Client: The target is the theta subunit of DNA polymerase III from Enterobacterales: MNKTLAGLSKEEMDKVSAGLAAGTVAVRERNNLPVNADEVEMEQPEHLRAYFRERLEHYRQQPAKK

The starting binder is this nanobody: QVQLVESGGALVQPGGSLRLSCAASGFNLKIILARWYRQAPGKEREWVAGILGEDGATSYEDSVKGRFTISRDDARNTVYLQMNSLKPEDTAVYYCAANILVRGPIGPADKYWGQGTQVTVSS

This is the structural model for those sequences.
Amino acid sequence: MNKTLAGLSKEEMDKVSAGLAAGTVAVRERNNLPVNADEVEMEQPEHLRAYFRERLEHYRQQPAKK
Amino acid sequence: QVQLVESGGALVQPGGSLRLSCAASGFNLKIILARWYRQAPGKEREWVAGILGEDGATSYEDSVKGRFTISRDDARNTVYLQMNSLKPEDTAVYYCAANILVRGPIGPADKYWGQGTQVTVSS
Repeated sequence: MNKTLAGLSKEEMDKVSAGLAAGTVAVRERNNLPVNADEVEMEQPEHLRAYFRERLEHYRQQPAKK
Repeated sequence: QVQLVESGGALVQPGGSLRLSCAASGFNLKIILARWYRQAPGKEREWVAGILGEDGATSYEDSVKGRFTISRDDARNTVYLQMNSLKPEDTAVYYCAANILVRGPIGPADKYWGQGTQVTVSS
């Protein structure tokens, strides 16, 4: 039994989700797959949009993929 | 094609229990993050619960904490929502959403939505 039993706050889960969305945008861009980064950003909770953009820029600068 | 299909919605009495399933169909799938949402008539869709694929960490909306349990069965690519101590205010269409990797670890982890399953709690 460890941290999975303690669970995550909603805010922590929302940040994980925003990070996944950012990573997915970067992967699609790198592979020339359809994606609209602005639309994905607007789908994020308003208070997490700056976080989403920071993670997106981070993933965009990764060599190869992720 | 990847499809998410929810099932298990029904009419139950207050205090009852239901188990919802959300099955992902397709080959070489890995669920990275799964969430349950619900939408009552005339209200906005709200998040209910989530589970991470890698370490199984879970999170719950406050009004369902202690009553609902999200879980997963990786062998069947299925996510469950066990709903206990149901109340009339739990009445809603329940939706499953998941970020799913297809064809191994390289590629986008796109988000998919199911079509929803109706849960009605009424005496």

Where do they meet?

Consultant: Mainly along a helical stretch of the target and the loop before it. None of these nanobodies has been made or assayed, so structures and outcomes alike are predictions. Numbering is sequential along each chain, with no antibody scheme.

The binder's CDR2 lies against target L8, with binder T58 and S59 hydrogen bonding to its backbone. In CDR1, binder I32 and L33 cover target L20, and binder R35 forms a salt bridge with target D14. CDR3 runs along target L20, T24, V27 and R28.

Client: Round 1 is G107N, in CDR3. What happens?

Consultant: Predicted affinity is about the same. The glycine only grazes target V27, and the asparagine finds no lasting partner. Binder I106 picks up target L33 while binder P108 loses target R28, changes that may offset each other. The start remains the incumbent, meaning the best design so far.

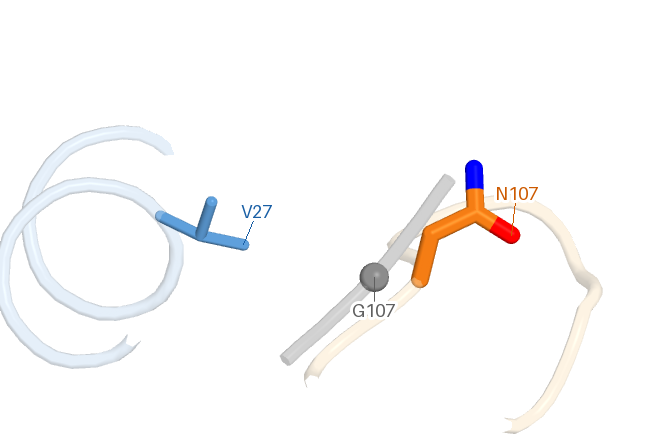
G107N beside target V27, with the old residue in gray, the new in orange and the target's in blue. The close-ups each come from a single predicted structure, whose polar contacts are dashed; the text counts only contacts that most of the models share.

Client: What about N99H, also in CDR3, in round 2?

Consultant: That is a predicted gain, and it becomes the incumbent. The asparagine rests against target L20. Histidine keeps that contact and also reaches target S17, both packing against it and hydrogen bonding to it. A flat ring with polar nitrogens plausibly suits a spot where a hydroxyl sits beside a leucine. Binder L52 loses target M13, apparently an affordable cost.

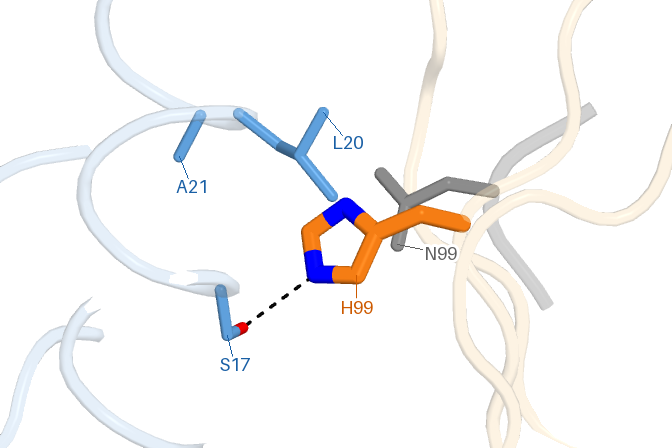
N99H with target S17, L20 and A21.

Client: How does P108Q, further along CDR3, fare in round 3?

Consultant: Predicted affinity hardly moves, so the incumbent stays. Proline here leans on target R28, whereas glutamine leans on target V27, and binder L33 loses target L20. It looks like an exchange of partners with no net benefit.

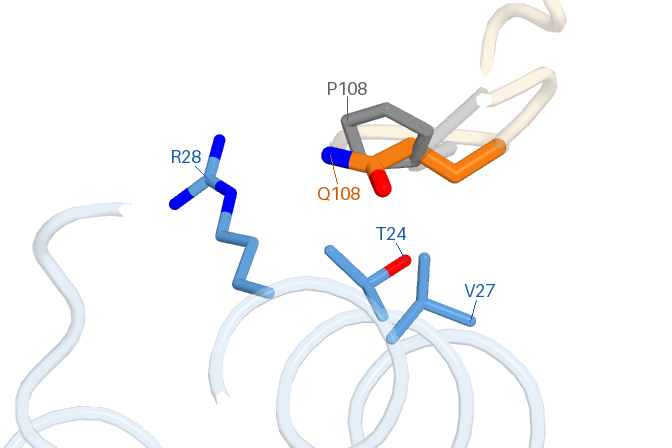
P108Q with target T24, V27 and R28.

Client: And K111G, in CDR3, for round 4?

Consultant: It brings a large predicted loss and is dropped. The lysine merely brushes target S17, yet the glycine variant has no reliable placement on the target. That faint contact doesn't explain the result. Glycine may make the base of CDR3 too flexible to present its neighbours properly.

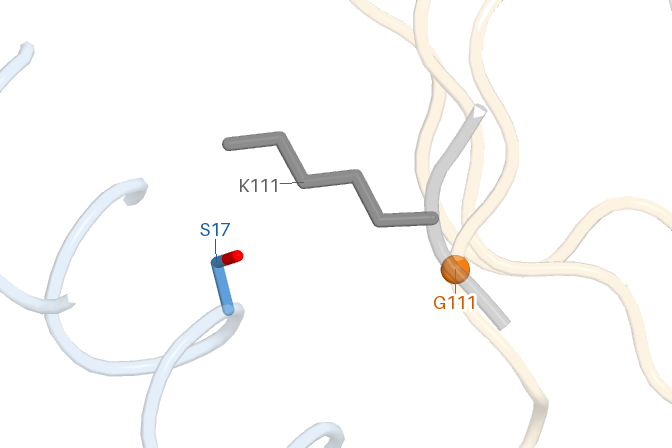
K111G with target S17.

Client: Round 5 is P108I. What does it do?

Consultant: Predicted affinity is higher, and I108 joins H99 in the incumbent. Where proline contacts target R28, isoleucine spans target V27 and R28, although binder L33 again loses target L20. Its branched hydrocarbon probably fits the valine and the nonpolar stem of the arginine better than either proline or glutamine.

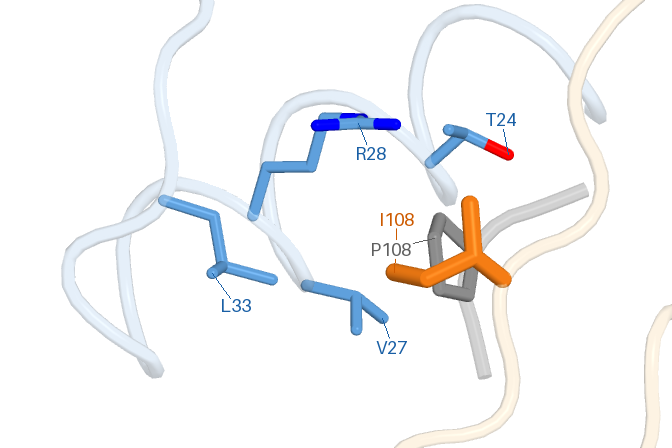
P108I with target T24, V27, R28 and L33.

Client: What comes of G50P, in CDR2, in round 6?

Consultant: Predicted affinity is far lower, so glycine stays. It sits just within reach of target M13, and with proline no dependable binding arrangement emerges. Proline adds bulk, restricts the backbone and removes an amide hydrogen, any of which could disturb the strand entering CDR2.

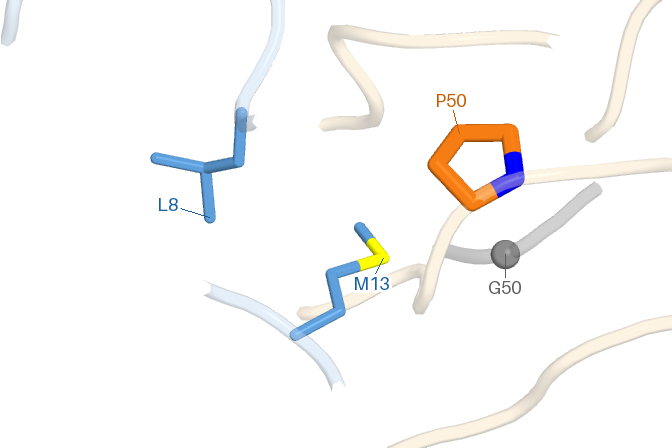
G50P laid onto the earlier design's pose, with target L8 and M13.

Client: Round 7 is H99M. How does it compare?

Consultant: A large predicted loss follows, and histidine is retained. The variant cannot be positioned with confidence, so its contacts are unknown. Methionine could in principle lie against target L20, but it is a poor substitute for histidine's hydrogen bond to target S17, which may be the problem.

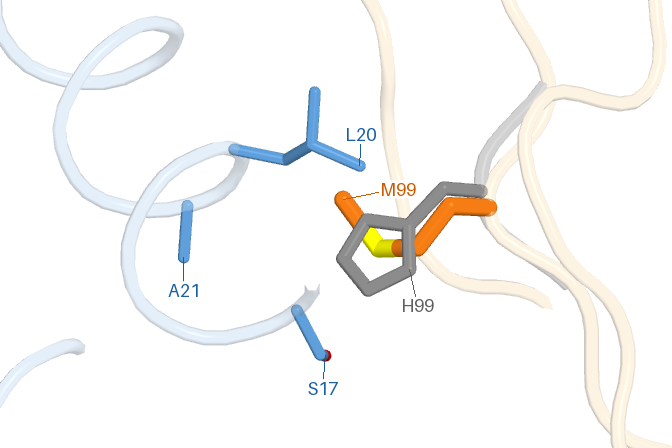
H99M with target S17, L20 and A21.

Client: What about D110E, in CDR3, in round 8?

Consultant: Predicted affinity is lower, so the incumbent keeps aspartate. Both acids form a salt bridge with target R28, but with glutamate the backbone hydrogen bond between binder T58 and target L8 disappears. Perhaps accommodating the longer side chain nudges the binder enough to strain the other end of the site.

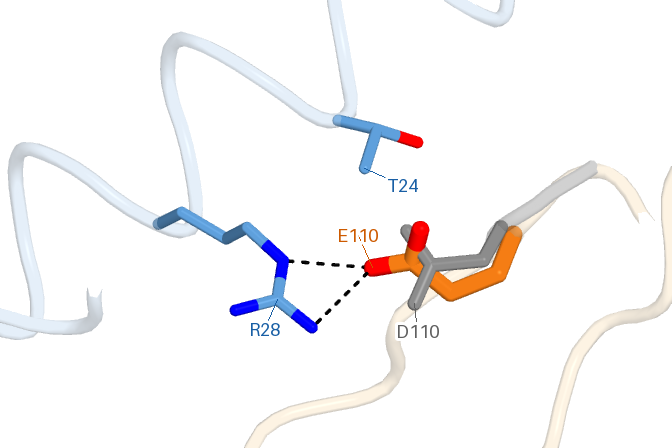
D110E with target T24 and R28.

Client: Round 9 combines CDR1 and CDR2 replacements, R35L+A57M. What is the result?

Consultant: The pair gives a large predicted loss and is set aside. Binder R35 has its salt bridge to target D14 and, in this incumbent, a hydrogen bond to target S17. Leucine can make neither and only skims target M13. Position 57 contacts target L8 as either alanine or methionine, and the binder shifts on the target. The missing polar bonds are a likely cause, but neither replacement is seen alone.

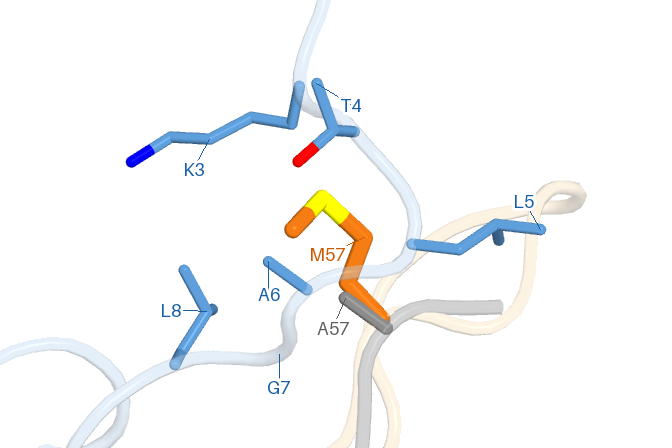
A57M with target K3, T4, L5, A6, G7 and L8.

Client: And V102I, in CDR3, in round 10?

Consultant: Predicted affinity is essentially unchanged, and the incumbent stands. Neither valine nor isoleucine stays in contact with the target, so the extra carbon presumably has nothing there to bury itself against.

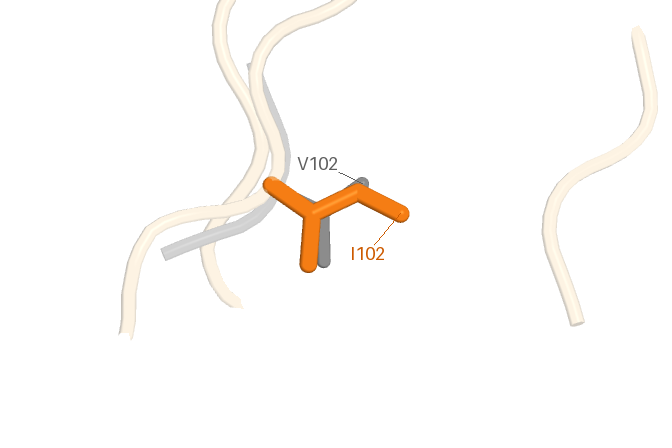
V102I, with no target residue close enough to be drawn.

Client: What does H99F do in round 11?

Consultant: It makes predicted affinity much lower and is not carried forward. No trustworthy picture of the complex emerges. Phenylalanine offers a ring but lacks the nitrogens that let histidine bond to target S17, which suggests that a ring alone is insufficient here.

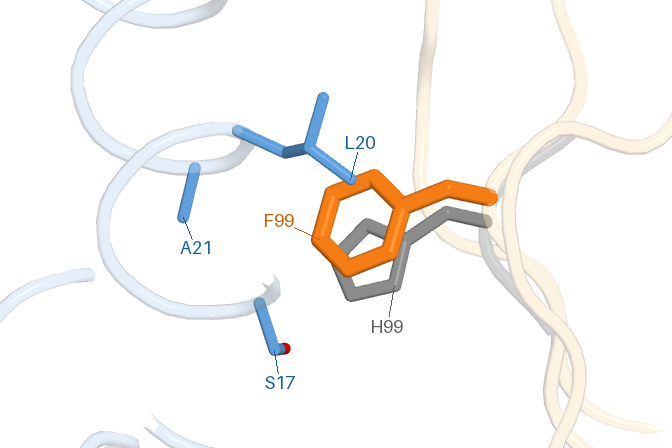
H99F with target S17, L20 and A21.

Client: Round 12 is I32L+G107N, in CDR1 and CDR3. How does it fare?

Consultant: Together they yield a predicted gain, and both enter the incumbent. Leucine lies against target L20 as isoleucine does, asparagine grazes target V27 as glycine does, and binder I108 loses target V27. These contacts don't account for the gain. G107N alone is neutral in round 1, but in a different background, so neither replacement can take sole credit.

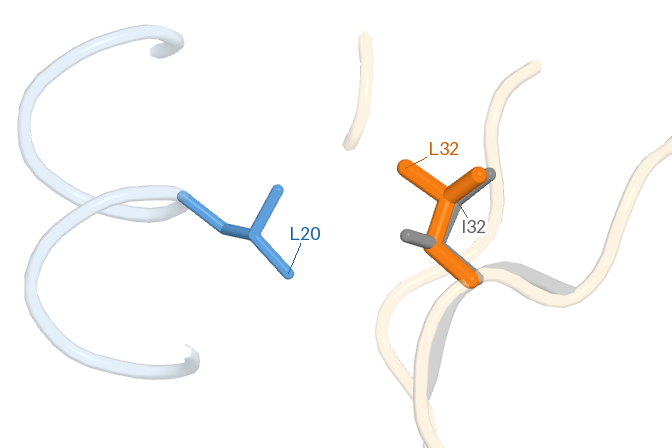
I32L with target L20.

Client: What about L52F, in CDR2, in round 13?

Consultant: There is no clear change in predicted affinity, so leucine stays. Both side chains sit against target L8 and V16. This nonpolar patch seems to have room for the larger ring without rewarding it.

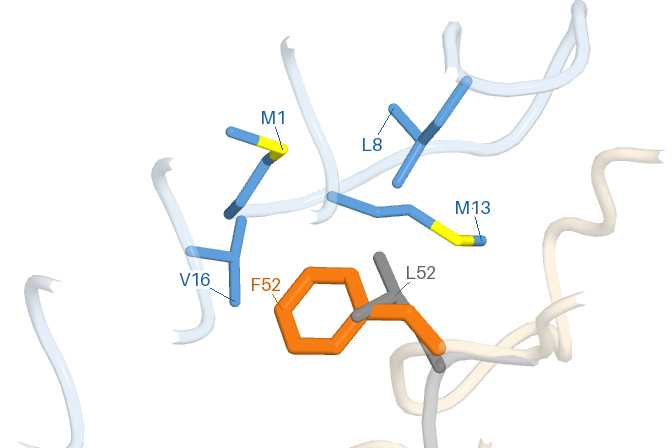
L52F with target M1, L8, M13 and V16.

Client: Round 14 is H99A. What happens there?

Consultant: The predicted loss is large, and the incumbent is unchanged. Alanine gives up histidine's hold on target S17 and scarcely reaches target L20. Binder R35 also loses its hydrogen bond to target S17 and bonds to the backbone of target M13, which binder L52 now contacts too. Those additions apparently cannot make up for uncovering the serine and leucine.

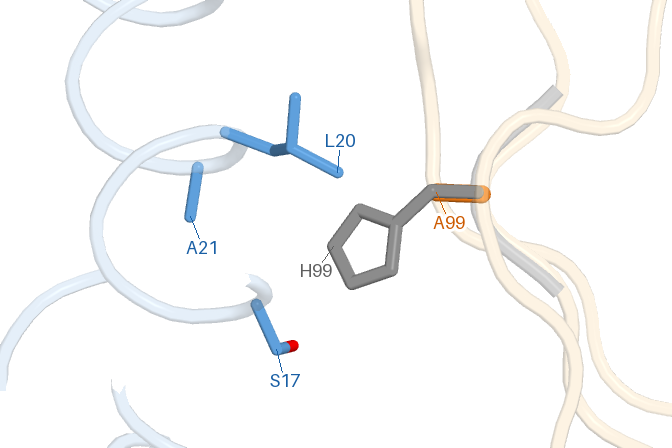
H99A with target S17, L20 and A21.

Client: How does L33F, in the binder's CDR1, do in round 15?

Consultant: Predicted affinity is lower, and leucine is kept. Phenylalanine retains the contacts with target M13 and S17 and adds target V16, but neighbouring binder L32 comes off target L20. The ring may crowd this part of the helix, so reaching another residue need not mean a better fit.

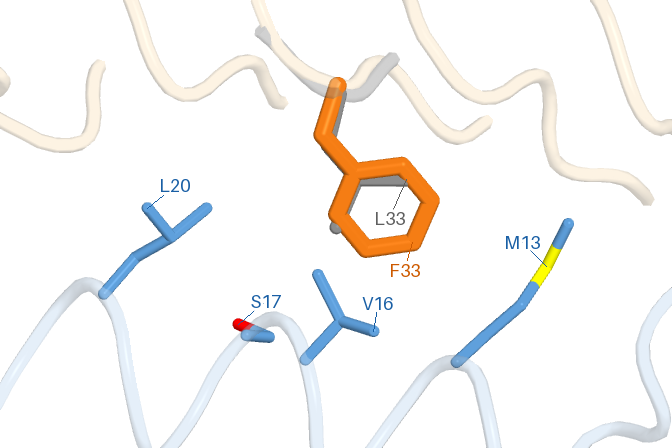
Binder L33F with target M13, V16, S17 and L20.

Client: Round 16 is A57P+I106L, in CDR2 and CDR3. What is the outcome?

Consultant: It is a predicted loss, so neither is adopted. Proline keeps alanine's contact with target L8 and adds target G7. Position 106 meets target N31 either way, and binder I108 regains target V27. The contacts leave the loss unexplained. Proline might strain the backbone beside binder T58, but the two effects cannot be separated.

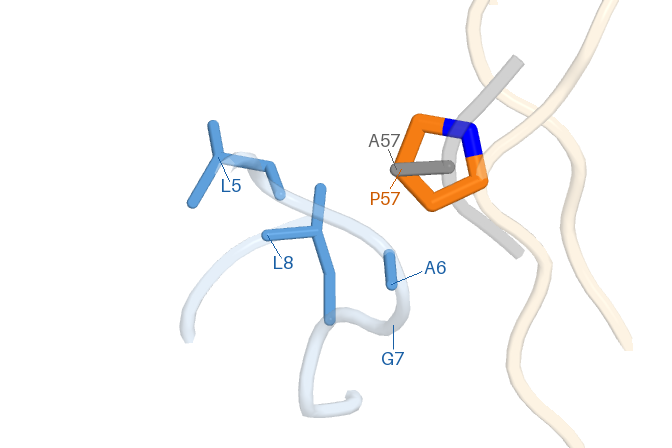
A57P with target L5, A6, G7 and L8.

Client: Round 17 puts H99F into the incumbent carrying L32 and N107. What does that give?

Consultant: Predicted affinity is again far lower, so histidine stays. This time phenylalanine settles against target L20 and A21, without histidine's packing or hydrogen bond at target S17. Binder L33 adds target V16 and L20, binder R35 bonds to the backbone of target M13, and binder S59 loses its contact with that methionine. Extra nonpolar packing seems unable to replace the polar match.

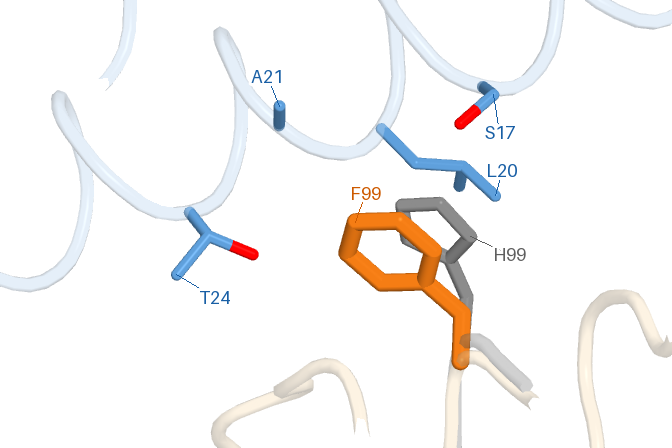
H99F with target S17, L20, A21 and T24.

Client: Which design comes out best overall?

Consultant: The round 12 design, carrying I32L+N99H+G107N+P108I, with predicted affinity far higher than the start's. Its sequence is: QVQLVESGGALVQPGGSLRLSCAASGFNLKILLARWYRQAPGKEREWVAGILGEDGATSYEDSVKGRFTISRDDARNTVYLQMNSLKPEDTAVYYCAAHILVRGPINIADKYWGQGTQVTVSS

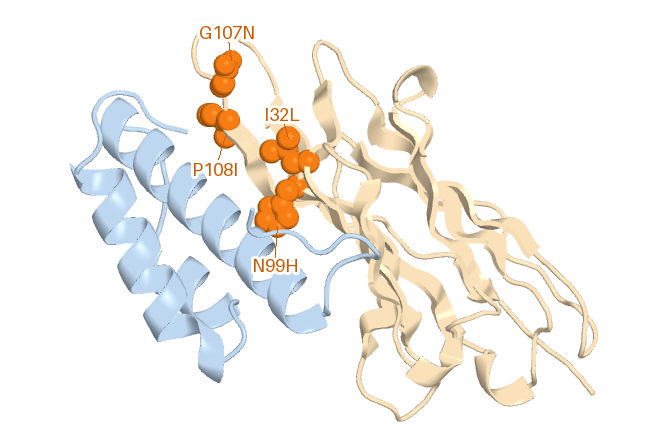
The whole final complex, with the target pale blue, the binder pale orange and side chains that differ from the start as orange spheres.

Client: So what does this target want from a binder?

Consultant: The predictions favor a polar centre flanked by moderately sized nonpolar side chains. At the centre, binder H99 hydrogen bonds to target S17 while covering target L20, and binder R35 engages target D14 and S17. The case for histidine is the clearest, since asparagine is predicted to be weaker, and methionine, phenylalanine and alanine much weaker. The case for arginine rests on a paired replacement.

Around them, the favored design sets binder L32 against target L20, binder L33 against target M13 and S17, and binder L52 against target L8 and V16. At one end, binder T58 and S59 hold the backbone of target L8, and the binder's framework W47 rests on target K10. At the other, binder A109 makes a backbone hydrogen bond to target T24, while target R28 is best served by branched, nonpolar binder I108 and the short acid of binder D110.

The predictions argue against phenylalanine at binder position 33, a longer acid at 110, proline at 50 and glycine at 111. Those last two positions hardly meet the target, so their modelled importance probably lies in keeping the binding loops in shape.